The target was a D-alanyl-D-alanine carboxypeptidase/D-alanyl-D-alanine-endopeptidase from Bacteroidota.

Target sequence: MSRYNLFSPQDFIFILNKMKNEFGMDRIKNILPTGNEGTLSNYYKPENGYIFAKTGTLSGVVSLSGFLYTKKNKLLIFSILVNNHNSSATAVRRAVEKFVEGLRNKY

Starting minibinder sequence: DDDEIDIILVQLHFDDDGDFYFEVIERTRNRIRRRIVRFNANGDAELKTIIVDADGRRRRVRIRRVPFSSIDEAFDAFLDDDDDD

Backbone model:
Amino acid sequence: MSRYNLFSPQDFIFILNKMKNEFGMDRIKNILPTGNEGTLSNYYKPENGYIFAKTGTLSGVVSLSGFLYTKKNKLLIFSILVNNHNSSATAVRRAVEKFVEGLRNKY
Amino acid sequence: DDDEIDIILVQLHFDDDGDFYFEVIERTRNRIRRRIVRFNANGDAELKTIIVDADGRRRRVRIRRVPFSSIDEAFDAFLDDDDDD
């Protein structure tokens, strides 16, 4: 039985914080996709260079975890998980995109 | 000087009845603030903000009712909510 589906948002935050402390953000920016790149293709175009994040694609689950540089010059570590949703995955991904853009404006 | 908010964790969960909630945890170096947003599928949403000092001695709760019709509206209600305003 695979254990890869057992990670919680708290687990991702712990891993991301450890990565930041051990590697620094310069290396992380080379590892994680940014806006409109890789698995974020067609998403987060205005946030290119400000978001650095990894998507999840499990059935019935939309997730996004990573780092966000905000308009108030903060660096946020975030993890968003939406499970058991009744909407299409695309609709949920667009809602998450709008929310993350809102986070960038709020912080 | 130092950023008071280092971590934002968001979990959005739909239960079997179509009600959902999400929890936002804002962590700073010296305290944990938890913002719990609860929405139900029956057309009402409750934006419940709970702030707890790290020692657990002070707890403040604010509840605001908002119309609910979509995930976008739930997210917007959270983003528009501000403890200082």
């Amino acid at each position: 039985m695979s254990r890869y589906n057992l990670f919680s948002p708290q687990d991702f935050i712990f891993i991301l914080n450890k990565m930041k402390n051990e590697f620094g953000m310069d290396r992380i920016k080379n590892i994680l996709p940014t806006g409109n790149e890789g698995t974020l293709s067609n998403y987060y175009k205005p946030e290119n260079g400000y978001i650095f994040a990894k998507t999840g694609t499990l059935s019935g689950v939309v997730s996004l975890s990573g780092f966000l540089y905000t308009k108030k010059n903060k660096l946020l570590i975030f993890s968003i998980l939406v499970n058991n949703h009744n909407s299409s995955a695309t609709a949920v991904r667009r809602a998450v995109e709008k929310f993350v853009e809102g986070l960038r404006n709020k912080y | 000087d130092d950023d008071e908010i280092d971590i934002i964790l968001v979990q959005l969960h739909f239960d079997d009845d179509g009600d959902f909630y999400f929890e936002v945890i804002e962590r700073t170096r010296n305290r944990i603030r938890r913002r719990i947003v609860r929405f139900n599928a029956n057309g009402d949403a409750e934006l419940k903000t709970i702030i707890v000092d790290a020692d657990g001695r002070r707890r403040r709760v604010r509840i605001r009712r908002v119309p609910f019709s979509s995930i976008d509206e739930a997210f917007d209600a959270f983003l528009d909510d501000d403890d200082d305003d």

All structures and binding outcomes were computed from predicted complexes; none was measured.

The first variant combined the binder substitutions Leu9Ala and Leu79His. Leu9, in the first strand, lay against target Pro9, Gln10 and Ile13, while Leu79, in the helix, touched target Phe99, Gly102 and Leu103 and hydrogen-bonded through its backbone to target Lys106. According to the structural model, the pair decreased binding relative to the starting design. The binder could not be placed reliably, so no contact could explain the result.

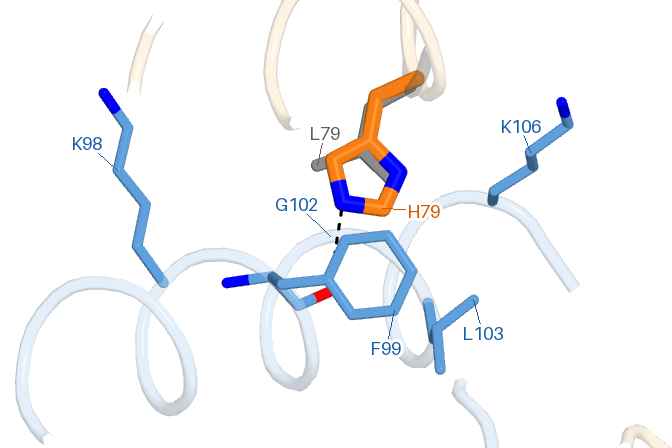
Leu79His is shown with the old side chain in gray, the new one in orange, and target Lys98, Phe99, Gly102, Leu103 and Lys106 in blue. Here and below, any dashes link polar atoms that lie close in one sampled model; the discussion ignores those that don't recur across predictions.

Arg35Trp replaced a third-strand arginine whose positive charge sat near that of target Lys106. With this substitution, the binder was predicted to bind far more readily, and the variant became the running best. Trp35 made no lasting target contact, but binder Ile5 gained contacts with target Lys20, Leu75 and Ile77. Relief of charge repulsion may have let the binder settle more closely.

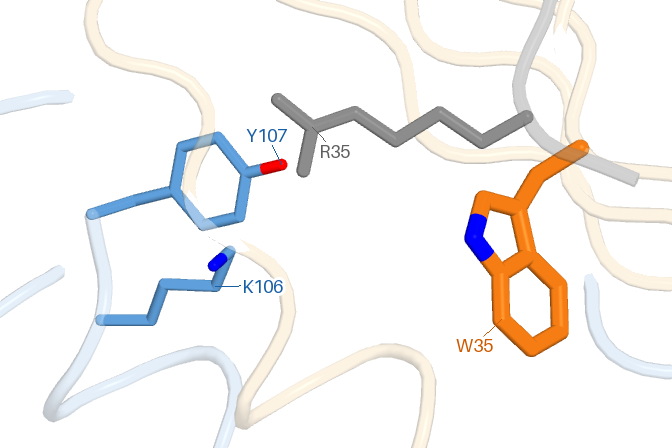
Arg35Trp is shown with target Lys106 and Tyr107.

Leu79His alone changed the helix leucine resting on target Phe99, Gly102 and Leu103. The predicted outcome against the running best was a loss. His79 kept those neighbors and hydrogen-bonded to the target Phe99 backbone, but backbone hydrogen bonds from binder Phe14 to target Asn83 and from binder Asp81 to target Lys106 disappeared. A polar ring probably fitted this nonpolar patch less well than leucine.

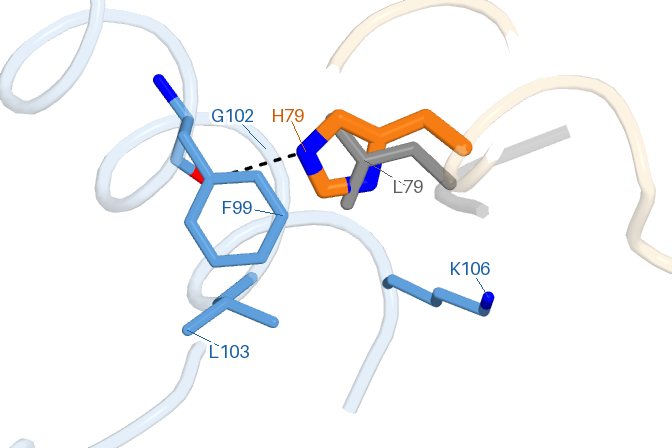
Leu79His is shown with target Phe99, Gly102, Leu103 and Lys106.

Ile5Val shortened a first-strand side chain that touched target Lys20, Leu75, Leu76 and Ile77. In the model, it left binding essentially unaffected. Val5 retained only target Lys20 and Ile77, suggesting that the leucine contacts contributed little here. The substitution was not retained.

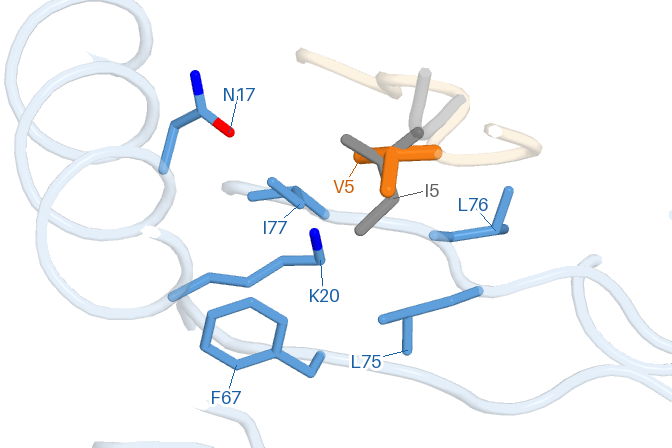
Ile5Val is shown among target residues including Lys20, Leu75, Leu76 and Ile77.

Asp16Asn and Leu79Phe altered a loop aspartate hydrogen-bonded to target Asn84 and the leucine facing target Phe99, Gly102 and Leu103. Carrying both, the binder was expected to bind far less readily. Asn16 had no persistent partner, while Phe79 kept the leucine's neighbors and lay against target Lys106, which lost its hydrogen bond to binder Asp81. The lost loop bond and the bulkier ring could each have contributed.

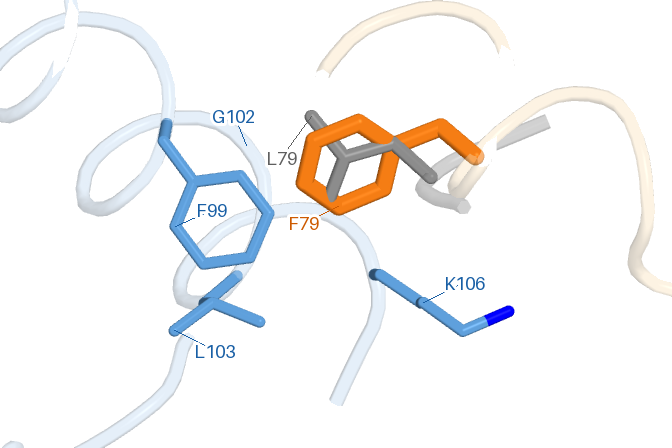
Leu79Phe is shown with target Phe99, Gly102, Leu103 and Lys106.

Val10Thr changed a first-strand valine whose backbone paired with target Ser79 and Leu81 and whose side chain met target Ile80 and Phe99. Relative to the running best, the computed result was a loss. Thr10 only grazed target Pro9 and Leu81, without the backbone pairing, and binder Ile5 exchanged target Lys20, Leu75 and Ile77 for Tyr107. Since threonine resembles valine in shape, the cost of burying a hydroxyl was a likely cause of the shift.

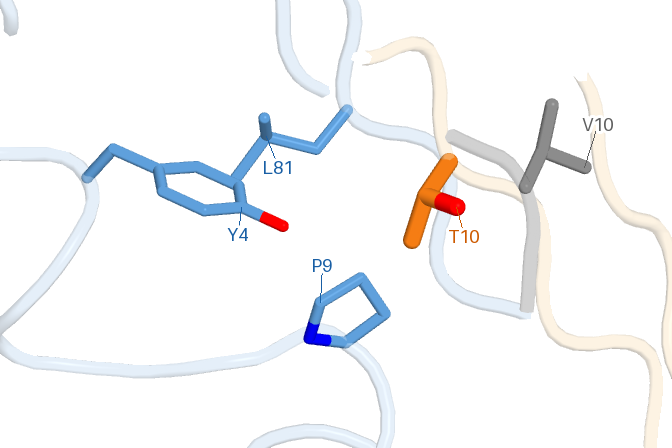
Val10Thr is shown with target Tyr4, Pro9 and Leu81, with the old binder superimposed on the new pose.

Gln11Tyr replaced a first-strand glutamine lying against target Pro9. The model indicated about the same binding, and the running best stood. Tyr11 reached target Leu81 as well as Pro9, but the extra contact apparently added little.

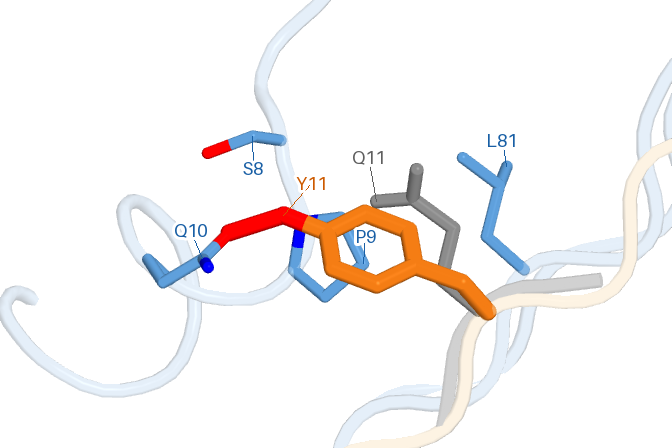
Gln11Tyr is shown with target Ser8, Pro9, Gln10 and Leu81.

Leu12Met exchanged a first-strand residue that touched target Val82 and shared backbone hydrogen bonds with target Leu81 and Asn83. The resulting binder was predicted to bind much as before and was not carried forward. Met12 preserved all these contacts, as might be expected of a similarly sized nonpolar side chain.

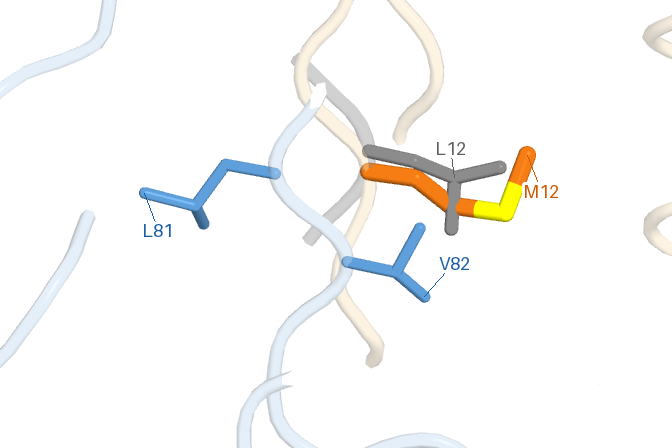
Leu12Met is shown with target Leu81 and Val82.

Leu79Phe alone enlarged the side chain set against target Phe99, Gly102 and Leu103. Compared with the running best, the modelled outcome was a loss. Phe79 also leaned on target Lys106, which gained a salt bridge to binder Asp82 but lost its bond to binder Asp81; binder Phe14 lost its backbone bond to target Asn84. The ring may have been too bulky to preserve the fit. The larger loss of the earlier pair suggested that Asp16Asn had carried an additional cost.

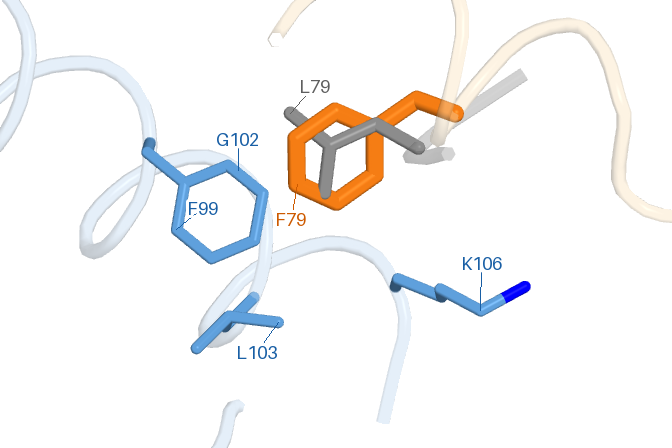
Leu79Phe is shown beside target Phe99, Gly102, Leu103 and Lys106.

Ile7Tyr replaced a first-strand isoleucine in contact with target Ile13. According to the model, binding was largely unchanged, and Ile7 stayed. Tyr7 touched target Ile13 and Ile77, so the site seemed to accommodate a ring without rewarding it.

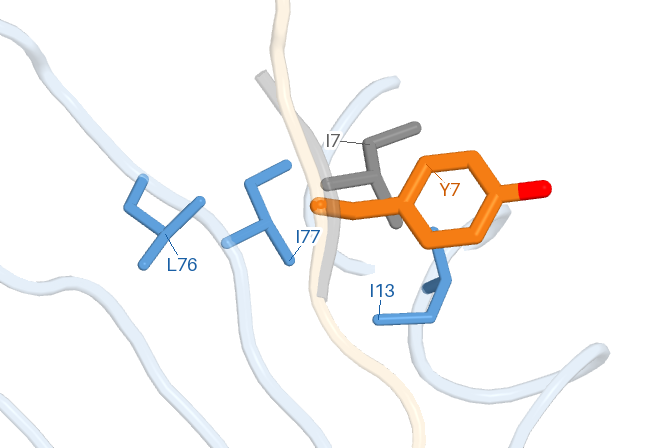
Ile7Tyr is shown with target Ile13, Leu76 and Ile77.

Ile8Tyr and Leu9Phe changed adjacent first-strand residues. Ile8 paired through its backbone with target Ile77 and Ser79 and touched target Leu103 and Tyr107; Leu9 met target Pro9 and Gln10. With both rings, the binder was predicted to bind less readily. The new residues only brushed the target around Ile13 and Ile77, and the backbone pairing at position 8 was gone. Added bulk probably displaced the strand, although neither substitution was tested alone.

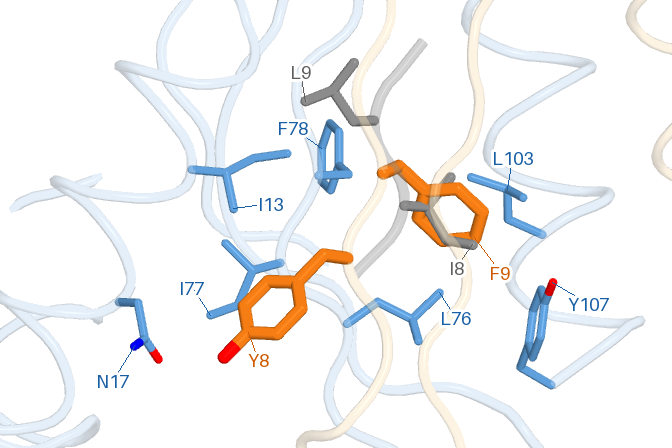
Ile8Tyr and Leu9Phe are shown among target residues including Ile13, Ile77, Leu103 and Tyr107.

Leu9Lys and Phe78Leu altered the strand leucine beside target Pro9 and Gln10 and a helix phenylalanine resting on target Phe99. The predicted outcome against the running best was a large loss. Lys9 kept only target Pro9, Leu78 scarcely reached target Phe99 and Lys106, and binder Phe14 lost its backbone pairing with target Asn83. Reduced nonpolar contact on both strand and helix was a plausible cause, but the effects could not be separated.

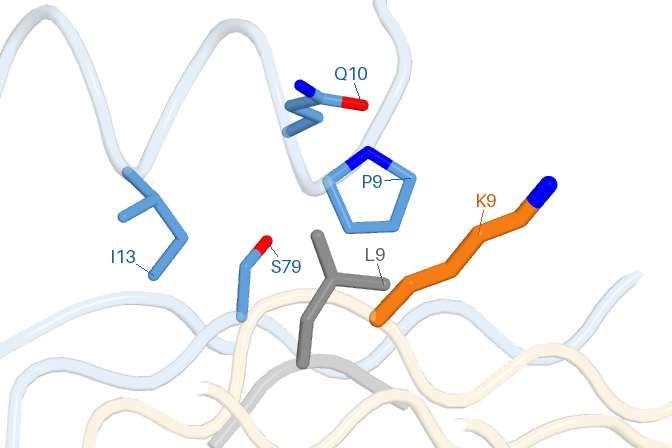
Leu9Lys is shown with target Pro9, Gln10, Ile13 and Ser79.

Asp72Glu and Leu79Asn both lay in the helix, where Asp72 grazed target Ala95 and Leu79 covered target Phe99, Gly102 and Leu103. In the model, the pair decreased binding. Glu72 found no stable partner, and Asn79 hydrogen-bonded to the target Phe99 backbone but lost target Leu103 and Lys106. As with histidine, a new polar bond seemed a poor exchange for leucine's fit, though Asp72Glu may also have mattered.

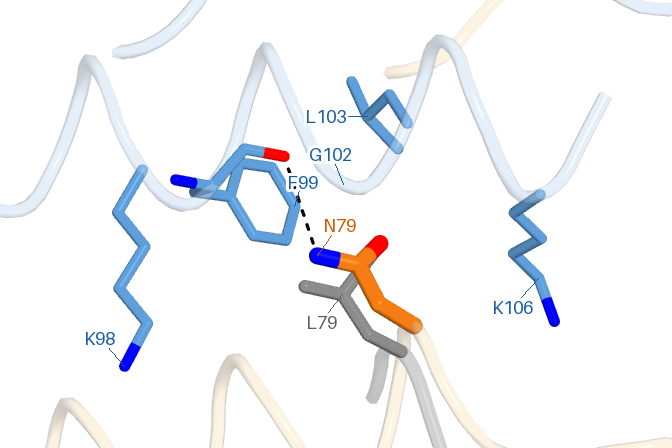
Leu79Asn is shown with target Lys98, Phe99, Gly102, Leu103 and Lys106.

Asp6Ile replaced a first-strand aspartate that formed a salt bridge with target Lys74, touched target Leu76 and paired with the target Ile77 backbone. So modified, the binder was predicted to bind more readily and became the running best. Ile6 lay against target Lys74, Leu76 and Tyr107, and both it and binder Glu4 gained backbone bonds to target Leu75. Binder Ile5 lost target Leu75, and binder Ile8 lost target Leu103. Isoleucine favors strand geometry, and the longer pairing and added nonpolar contact probably outweighed the salt bridge.

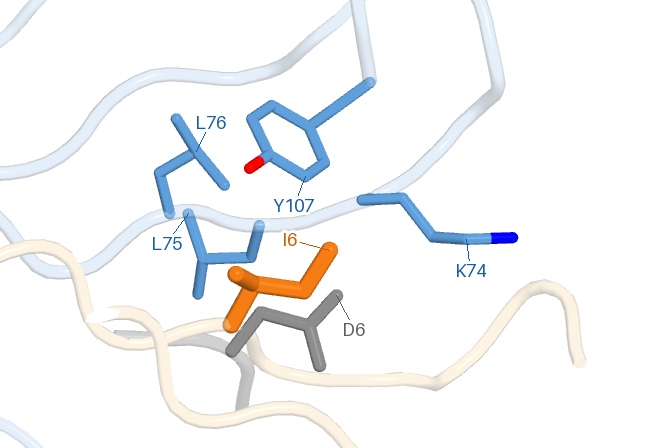
Asp6Ile is shown with target Lys74, Leu75, Leu76 and Tyr107.

Val10Tyr and Leu79Trp enlarged the strand valine touching target Ile80 and Phe99 and the helix leucine touching target Phe99, Gly102 and Leu103. Against the running best, the computed outcome was a large loss. Tyr10 lost its backbone pairing and only skimmed target Leu81, while Trp79 extended onto target Lys106. Binder Glu4 and Ile6 no longer paired with target Leu75. Crowding around target Phe99 by either ring may have pried the strands apart.

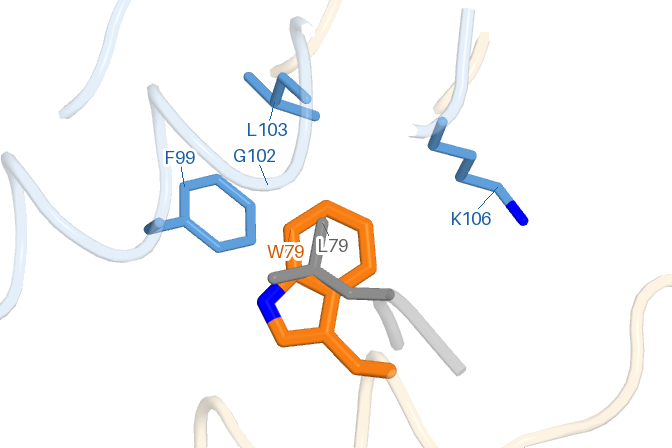
Leu79Trp is shown with target Phe99, Gly102, Leu103 and Lys106.

Gln11Arg and His13Arg changed first-strand residues that touched target Pro9 and Asn83, respectively. According to the structural model, the pair increased binding, and both entered the running best. Arg11 only lightly contacted target Pro9 and Leu81, Arg13 stayed against target Asn83, and binder Phe14 gained contact with target Val82. These small changes did not clearly explain the gain or identify which arginine was responsible.

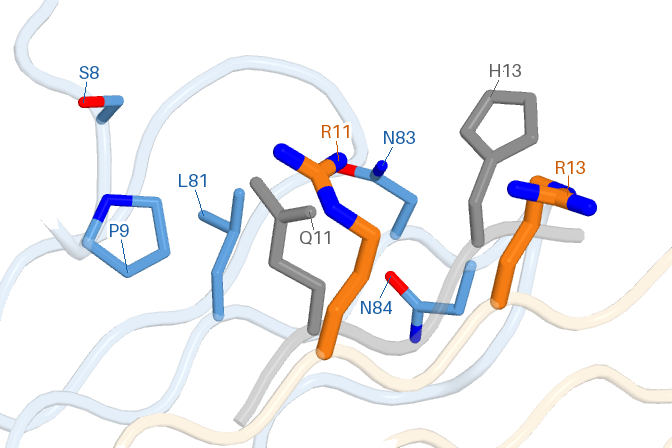
Gln11Arg and His13Arg are shown with target Ser8, Pro9, Leu81, Asn83 and Asn84.

Ile5Val and Leu12Met were then combined, where Ile5 touched target Lys20 and Ile77 and Leu12 touched target Val82. With both, the binder was expected to bind less readily. Val5 lost target Lys20, whereas Met12 kept the leucine's contacts. Among other shifts, binder Phe22 left target Phe99 and binder Phe78 lost its backbone bond to target Lys106. Each substitution had been neutral alone, so either their combination or the changed background presumably mattered.

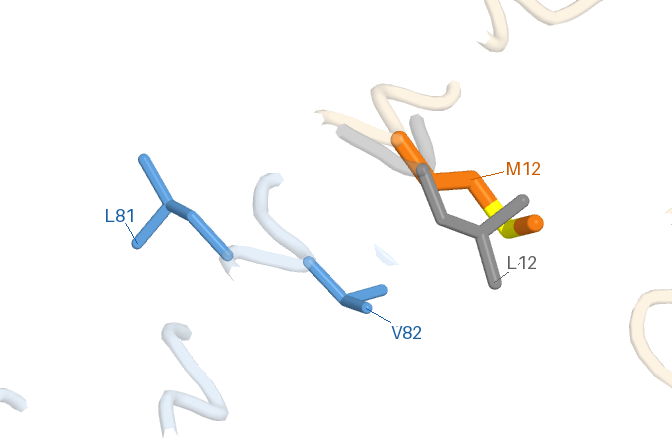
Leu12Met, from the variant with Ile5Val, is shown with target Leu81 and Val82.

Leu9Ala and Leu12Met altered the leucine spanning target Pro9, Gln10 and Ile13 and the one beside target Val82. The predicted outcome relative to the running best was a loss. Ala9 hardly reached those neighbors, while Met12 again preserved its contacts. Truncation at position 9 was a plausible cause, but the same binder Phe22 and Phe78 contacts vanished as in the preceding variant, so a role for Met12 could not be excluded.

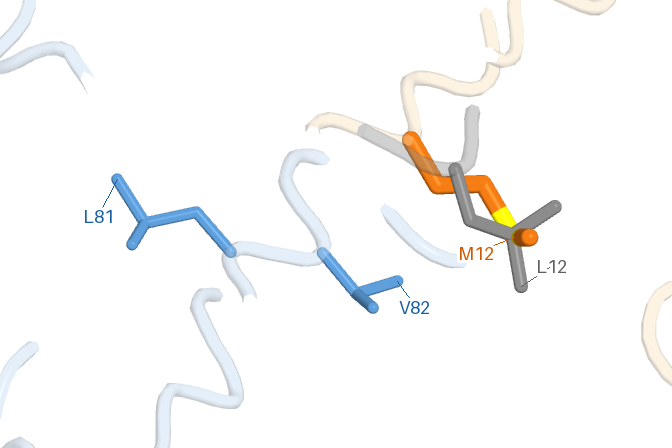
Leu12Met, from the variant with Leu9Ala, is shown with target Leu81 and Val82.

The best design overall carried Asp6Ile, Gln11Arg, His13Arg and Arg35Trp. It was predicted to bind far better than the starting design, through a confidently modelled interface.

Final sequence: DDDEIIIILVRLRFDDDGDFYFEVIERTRNRIRRWIVRFNANGDAELKTIIVDADGRRRRVRIRRVPFSSIDEAFDAFLDDDDDD

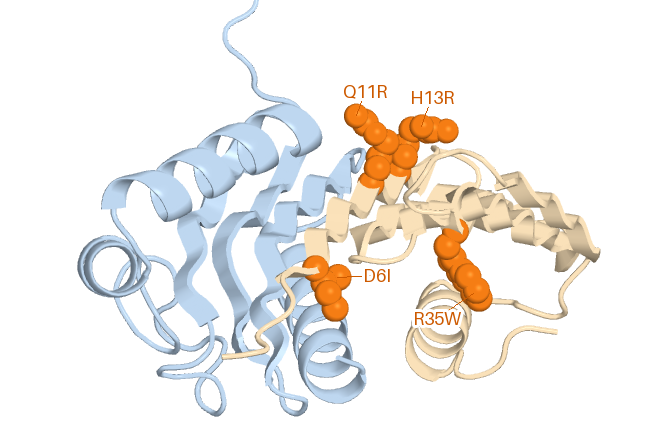
The final complex is shown with the target in pale blue, the binder in pale orange, and side chains that differ from the start as orange spheres.

The predictions favored a binder whose residues 4 to 14 paired, backbone to backbone, with the target strand from Leu75 to Asn83. Aliphatic side chains suited this stretch: Ile6 and Ile8 against target Leu76 and Tyr107, Leu9 against target Pro9, Gln10 and Ile13, Val10 against target Ile80 and Phe99, and Leu12 against target Val82. Binder Phe22, Phe75, Phe78 and Leu79 formed a nonpolar cluster around target Phe99, and every variant that replaced Leu79 fared worse. The predictions also favored tryptophan over arginine at binder position 35, where the charge had been near target Lys106, and arginines together at 11 and 13. Tyrosine was tolerated at binder positions 7 and 11. The changes to avoid were polar or aromatic residues at 79, a hydroxyl at 10 and, judging only from paired substitutions, rings at 8 to 10, a small or charged residue at 9, and a smaller side chain at 78.